# A nanobody on the helices and loops of a grass protein

The surface this nanobody covers is a helical patch bordered by loops, where aromatic and aliphatic side chains lie among several arginines. It belongs to a reverse transcriptase zinc-binding domain-containing protein from the PACMAD clade of grasses.

Target sequence: MECQTSISGDASSGQYSSKSTYDMLFLGSTSFGAFERVWKSWAPSKCSFFLWLAMHSRCWTADRLAKRGLPHPIACPLCDQEEETIQHLLISCVFARQFWYLLLRRSGLPNLSPDNALCSLKDWWSRAVEKVPRDLQSGFNSLVILGAWSLWRHRNDCVFNGRSPSLASVLTLAGDELRMWCLAGAKRLNLLSAVVFVFDPG

Starting nanobody: EVQLVESGGGVVQPGGSLRLSCVASRITFEYSIFAWYRQTPGNQRDWLATIYEGGRSDYADSVKGRFTVSRDNAKNTVYLQMNSLRPEDTALYYCRDMEYDYWGQGTLVTVSS

Predicted complex (target, then binder):
Amino acid sequence: MECQTSISGDASSGQYSSKSTYDMLFLGSTSFGAFERVWKSWAPSKCSFFLWLAMHSRCWTADRLAKRGLPHPIACPLCDQEEETIQHLLISCVFARQFWYLLLRRSGLPNLSPDNALCSLKDWWSRAVEKVPRDLQSGFNSLVILGAWSLWRHRNDCVFNGRSPSLASVLTLAGDELRMWCLAGAKRLNLLSAVVFVFDPG
Amino acid sequence: EVQLVESGGGVVQPGGSLRLSCVASRITFEYSIFAWYRQTPGNQRDWLATIYEGGRSDYADSVKGRFTVSRDNAKNTVYLQMNSLRPEDTALYYCRDMEYDYWGQGTLVTVSS
């Protein structure tokens, strides 16, 4: 049913597809797929905008505050292991990796959670979505936006309200957001979230 | 109440090996995620490894290839196998339950010639 892109083939093999032709037109570091995932997935506008800023490393994390000479934490407020950048906060941070595992476990997808080999939200997202069943991909994209938004909210709570980082707390935030998004009409996310109740045995 | 009890620490020469144990009580062990940390004097606790309920593991670069985390659900125990130990591995080692945010008391590892 789907048009196959030959990974082993190149233009010299004589095999072409609409995806292969499209990739040639957008050579280099073009983020067209990432743009579509952010803006065409169901999410509140503020969350989509946050993700767009995050993918361009434009969120006000400690590294950006340092460049402006502003007061900033020395280490990541969630893991306390490394300097905070937005890519660290959302993907490579050990707290973030544990959060993604637990969130995706609720949807039956724990094996898609990021590991320490990838340092970029964009790279992880584009690889992970290809492994999701096609009928669930739309909901998965919304869940990625929701998860990243929940990490950002929890990070801000730790920085501005003095809270200690807590996986239980950020999972509660994510669960509350999930319910609100589904009530507001995120039907594809709602389809994916049906697995969440099966996974939570307690 | 959750309790975590580490054991297996001791004094060992450089290049030696130790296996640390962390026994968890009164939790649903097989669903929990556990991590190992260590702390040297005057420093923050450093994350070393995470073991997920499915057996997947994740390591800090500083210990990758030398340390192995594992779990035995039948014994409610998490292990940290430490090989090729170096003096800079001298620290207090902690087990942490990541889902309930509990820490053990720690077990001391001293690596000295």

Residues are numbered sequentially along each chain, with no antibody scheme. All structures here are computed, and every statement about binding is a prediction drawn from a modeled interface.

The target's Arg97, Gln98, Tyr101, Leu102 and Arg105 form the helical center, with Leu167 close by. The loop carrying Ser113 and Asn116 meets the binder's CDR2, while the loop at Gln81 meets its framework. Each design modifies the parent sequence, meaning the best one so far.

## The helical face around target Tyr101

The first design combines Y52D and R56K in CDR2. The binder's Tyr52 rests against target Gln98 and Tyr101, and its Arg56 hydrogen-bonds to Ser113 and the Pro114 backbone. The pair is predicted to destabilize the complex greatly, and no reliable pose emerges. Aspartate lacks the ring's packing surface and lysine has fewer hydrogen-bond donors than arginine, so either could be responsible.

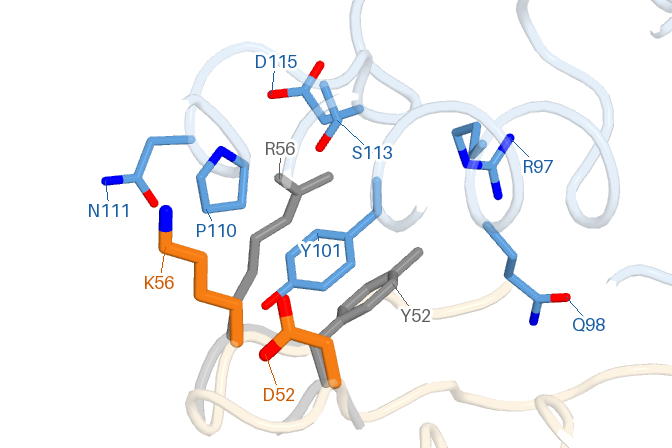
R56K and Y52D overlaid on the parent's pose near Gln98, Tyr101 and Ser113, with old side chains gray, new ones orange and target residues blue. Dashes in these pictures mark polar contacts in a single prediction; the description keeps to bonds found in a majority of the models.

In CDR1, Y31F and I33Y replace a tyrosine whose backbone hydrogen-bonds to target Arg105 and an isoleucine touching Tyr101 and Leu102. This design scores far below the parent sequence, with its placement uncertain. Phenylalanine could still make a backbone bond, so crowding at position 33 is the likelier explanation.

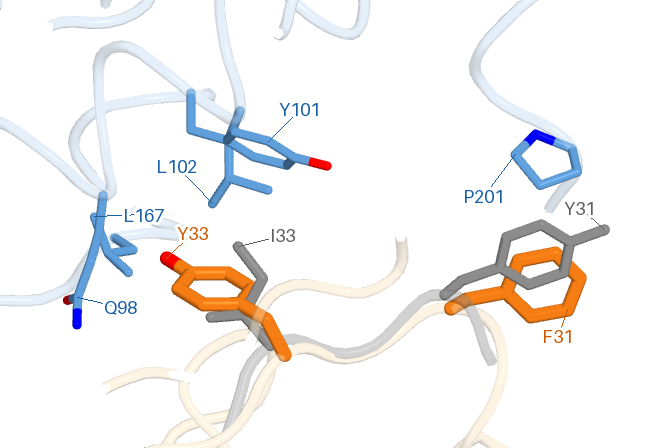
I33Y and Y31F on the parent's pose, beside target Tyr101 and Leu102.

Y52W enlarges the binder's ring against target Gln98 and Tyr101, while E99D shortens a CDR3 glutamate that touches Leu102 and forms a salt bridge with Arg105. The result is expected to be a much weaker binder, and the model cannot place it with confidence. Both substitutions preserve chemical class, which suggests that size or reach matters.

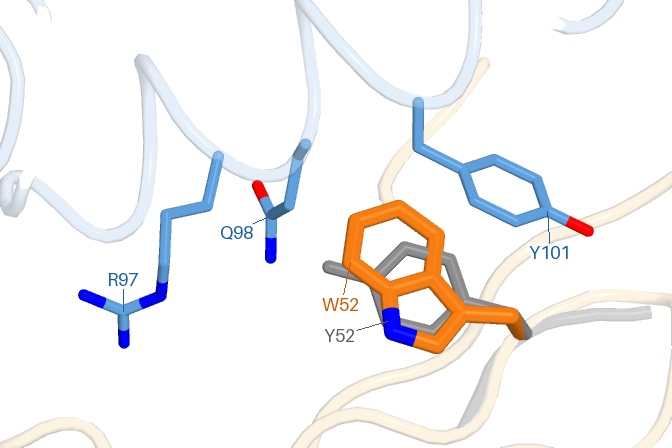
Y52W on the parent's pose, with target Arg97, Gln98 and Tyr101.

Y52K replaces the same ring, and E53T replaces its neighbor, which hydrogen-bonds to target Tyr101, lies against it and pairs with Arg105. Together they score far below the parent sequence and give no dependable pose. Losing the ring while bringing positive charge toward an arginine-rich surface may account for this.

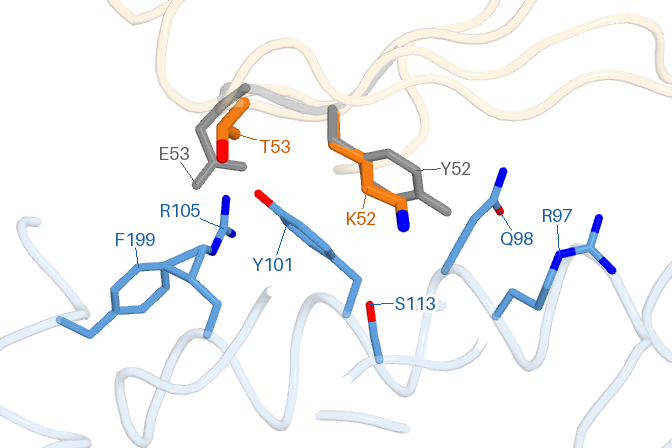
E53T and Y52K on the parent's pose, near target Arg97, Tyr101 and Arg105.

## Target Gln98, Leu167 and their surroundings

Y31E changes the CDR1 residue whose backbone bonds to target Arg105, and M98V changes the CDR3 methionine lying against Gln98 and Leu167. This design is expected to be a much stronger binder and becomes the parent sequence. Both new residues keep their predecessors' contacts. The binder's Arg56 adds a bond to the Ser113 backbone, while its Thr50 and Tyr52 stop packing against Gln98. These changes do little to explain the gain. Valine may fit with less loss of flexibility, or glutamate may suit the nearby positive charge.

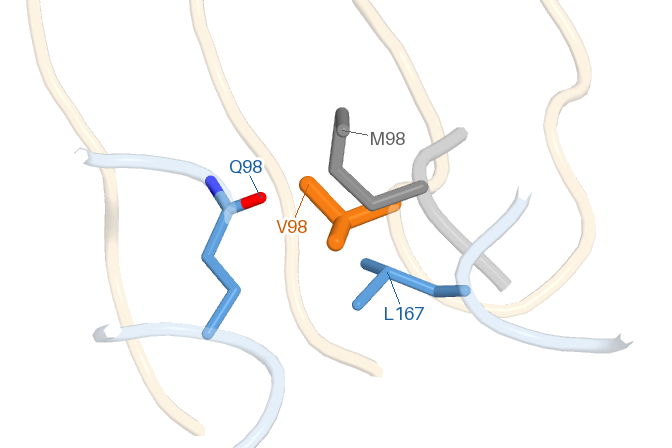
M98V beside target Gln98 and Leu167.

E53F and V98Q replace the binder's glutamate against target Tyr101 and Arg105 and its new valine against Gln98 and Leu167. A large destabilization of the complex is predicted, with no trustworthy pose. Glutamine puts a polar amide beside a leucine, and phenylalanine may be too bulky for its site.

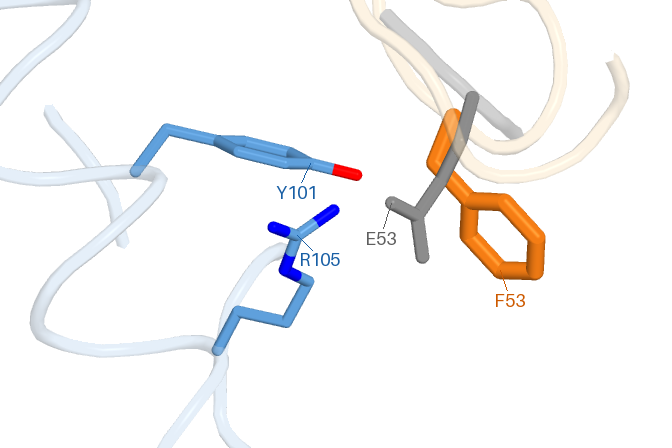
E53F on the parent's pose, next to target Tyr101 and Arg105.

V98R changes that valine again, alongside R56H at the arginine bonded to target Ser113 and Pro114. The design scores far below the parent sequence and has no convincing placement. Histidine probably falls short of the loop, while a long, charged side chain seems ill suited to packing against Leu167.

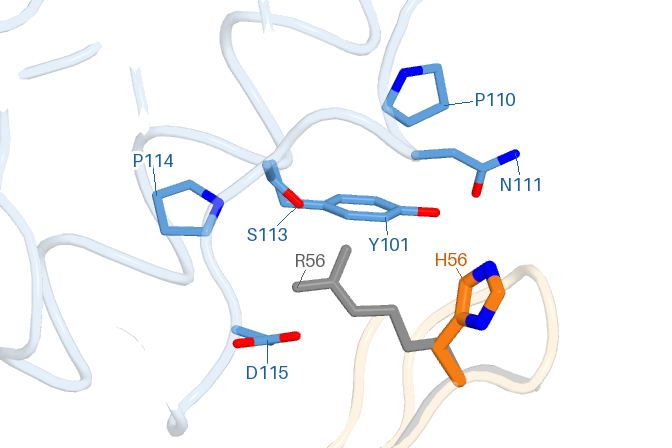
R56H on the parent's pose, near target Pro110, Ser113 and Pro114.

I33V trims the binder's isoleucine against target Tyr101 and Leu102, and G55D replaces a CDR2 glycine with no lasting target contact. The pair is predicted to stabilize the complex, and both substitutions join the parent sequence. Val33 touches only Tyr101, and Asp55 still makes no steady contact. The binder's Glu53 trades its packing against Tyr101 for a backbone hydrogen bond to it. A slightly different fit or the added negative charge could help, though the two cannot be separated.

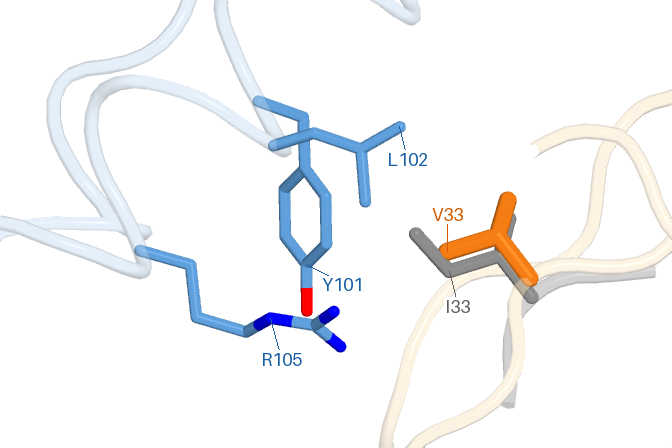
I33V with target Tyr101, Leu102 and Arg105.

Y59Q alters a CDR2 residue whose backbone bonds to target Asn116, and V98W replaces the valine against Gln98 and Leu167. The model expects a much weaker binder. Gln59 keeps the backbone bond, but Trp98 leaves Leu167 and lies against Val94, Arg97 and Gln98. The pose shifts: binder Asp58 now touches Asp115, but Arg45 loses its bond to Gln81, Trp47 its packing there, and Thr50 its bond to Gln98. The large indole probably pushes the nanobody out of position.

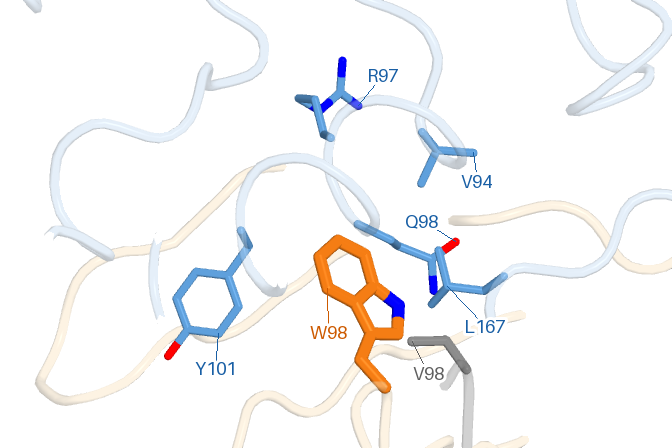
V98W among target Val94, Arg97, Gln98 and Leu167.

## CDR2 at target Arg97 and the Ser113 loop

D58V and Y59F replace the binder's salt-bridge partner for target Arg97 and the tyrosine whose backbone bonds to Asn116. They score far below the parent sequence. Val58 rests against Asp115, Phe59 has no steady contact, and binder Arg56 loses its bond to Pro114. Removing the charge pair may loosen this whole edge.

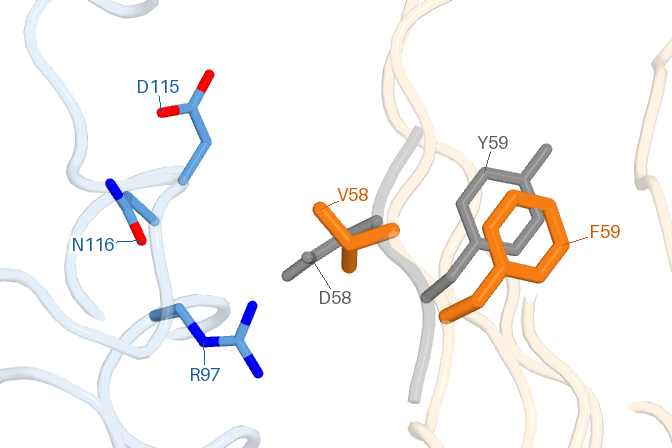
D58V and Y59F near target Arg97, Asp115 and Asn116.

In the parent sequence, binder Arg56 bonds to the backbones of target Pro110, Ser113 and Pro114 and to the Ser113 side chain. R56M replaces it, while D58S replaces the partner of Arg97. This design is expected to be a weaker binder. It adopts a different pose, with Met56 against target Asn156 and Phe160 and no stable partner for Ser58. Without those two polar anchors, the original site presumably loses its advantage.

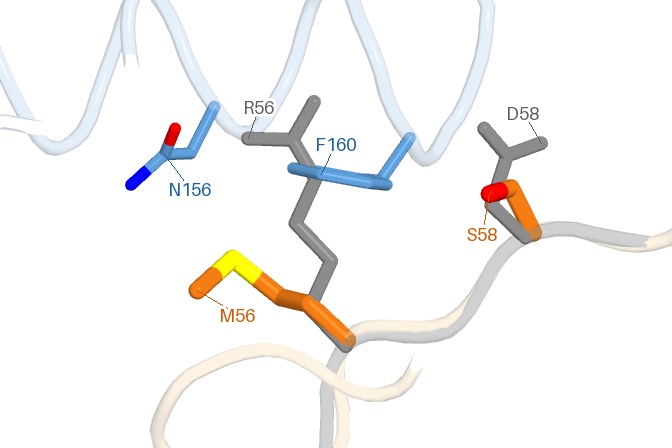
R56M and D58S near target Asn156 and Phe160, with the old binder overlaid on the new pose.

Pairing R56M with D58K replaces the same loop-binding arginine and reverses the charge facing target Arg97. This too is predicted to destabilize the complex relative to the parent sequence. The nanobody again relocates, with Met56 on Asn156 and Phe160, and Lys58 touching Val159 and Phe160 while bonding to the Val159 backbone. The new contacts apparently cannot make up for those lost.

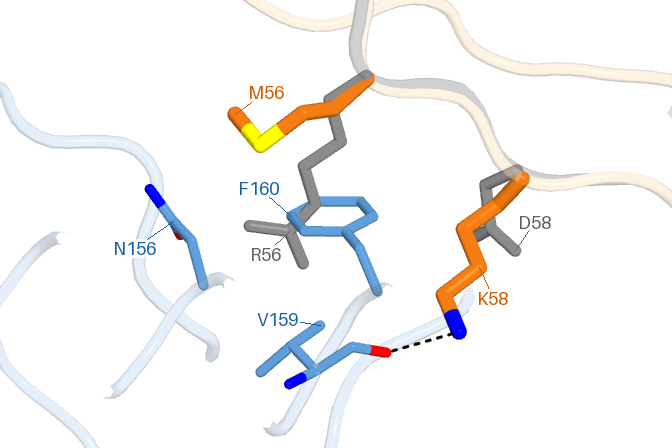
R56M and D58K beside target Asn156, Val159 and Phe160, with the old binder overlaid on the new pose.

## Where CDR3 and CDR2 meet the target

V98Y replaces the binder's valine against target Gln98 and Leu167. It comes with E99K, at a glutamate that now touches Leu102 and Leu171 and pairs with both Arg105 and Arg106. The design scores far below the parent sequence, and its pose is unreliable. Lysine would likely repel both arginines, and tyrosine adds bulk where tryptophan also fares poorly.

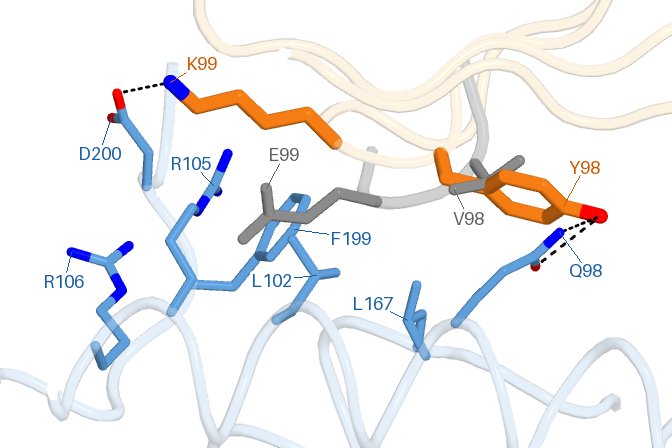
E99K and V98Y with target Gln98, Arg105, Arg106 and Leu167.

R56V and Y59G change the two binder residues that hydrogen-bond to the target stretch from Pro110 to Asn116. A weaker binder is expected. Neither new residue holds a steady contact. Valine's side chain cannot donate hydrogen bonds, and glycine may leave the backbone too mobile to hold Asn116.

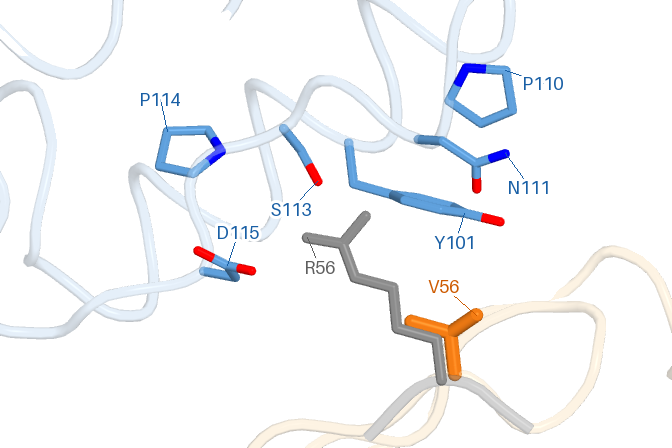
R56V near target Pro110, Ser113 and Pro114.

E53P replaces the binder's glutamate that bonds to target Tyr101 through its backbone and pairs with Arg105, while G54K replaces a glycine with no regular contact. The design scores about level with the parent sequence, which is retained. Pro53 lies against Tyr101, and Lys54 finds no steady partner. Proline's packing may offset the lost polar contacts, so this salt bridge appears replaceable.

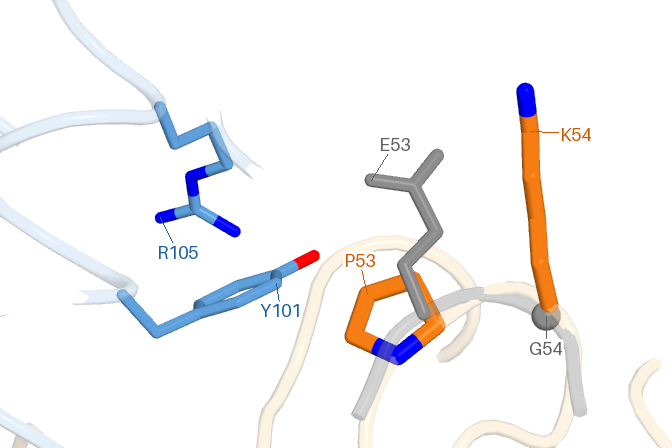
E53P and G54K beside target Tyr101 and Arg105.

Y52W and D58Y replace the binder's ring against target Tyr101 and its aspartate paired with Arg97. They are predicted to destabilize the complex severely, leaving no credible pose. The design adds bulk at both sites and gives up a charge pair, and either could be costly.

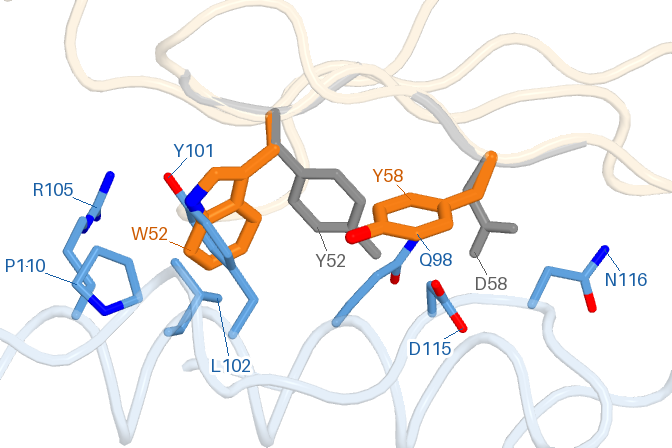
Y52W and D58Y on the parent's pose, near target Tyr101, Asp115 and Asn116.

## What this surface asks of a binder

The best design carries Y31E, I33V, G55D and M98V. It has a confidently modeled interface and is expected to be a much stronger binder than the starting nanobody.

Final sequence: EVQLVESGGGVVQPGGSLRLSCVASRITFEESVFAWYRQTPGNQRDWLATIYEGDRSDYADSVKGRFTVSRDNAKNTVYLQMNSLRPEDTALYYCRDVEYDYWGQGTLVTVSS

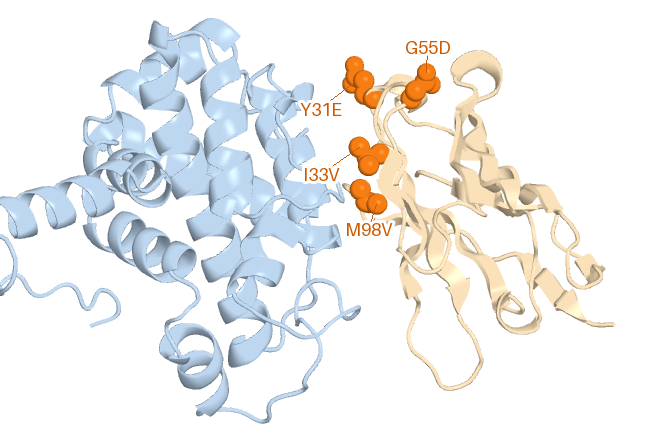
The final complex, with the target pale blue, the binder pale orange and side chains that differ from the start as orange spheres.

Because the substitutions come in pairs, preferences at single positions remain inferences. At the center, the predictions favor compact hydrophobic side chains, with binder Val33 against target Tyr101 and Val98 against Gln98 and Leu167. They also favor keeping the ring of binder Tyr52 on Tyr101.

Around that center, they favor acids facing the target's arginines: binder Asp58 for Arg97, and Glu99 for Arg105 and Arg106. Binder Arg56 supplies the long hydrogen-bond donor that suits the backbone around Ser113. Glu31 and Tyr59 contribute through their own backbones, while Thr50 holds target Gln98 and framework residues Gln44, Arg45 and Trp47 meet Asp80 and Gln81. Position 53 allows some freedom, accepting proline when lysine is at 54.

The predictions argue against large aromatics at binder positions 33 and 98, polar or charged side chains at 98, and replacing Tyr52, Arg56, Asp58 or Glu99, even with a close chemical relative.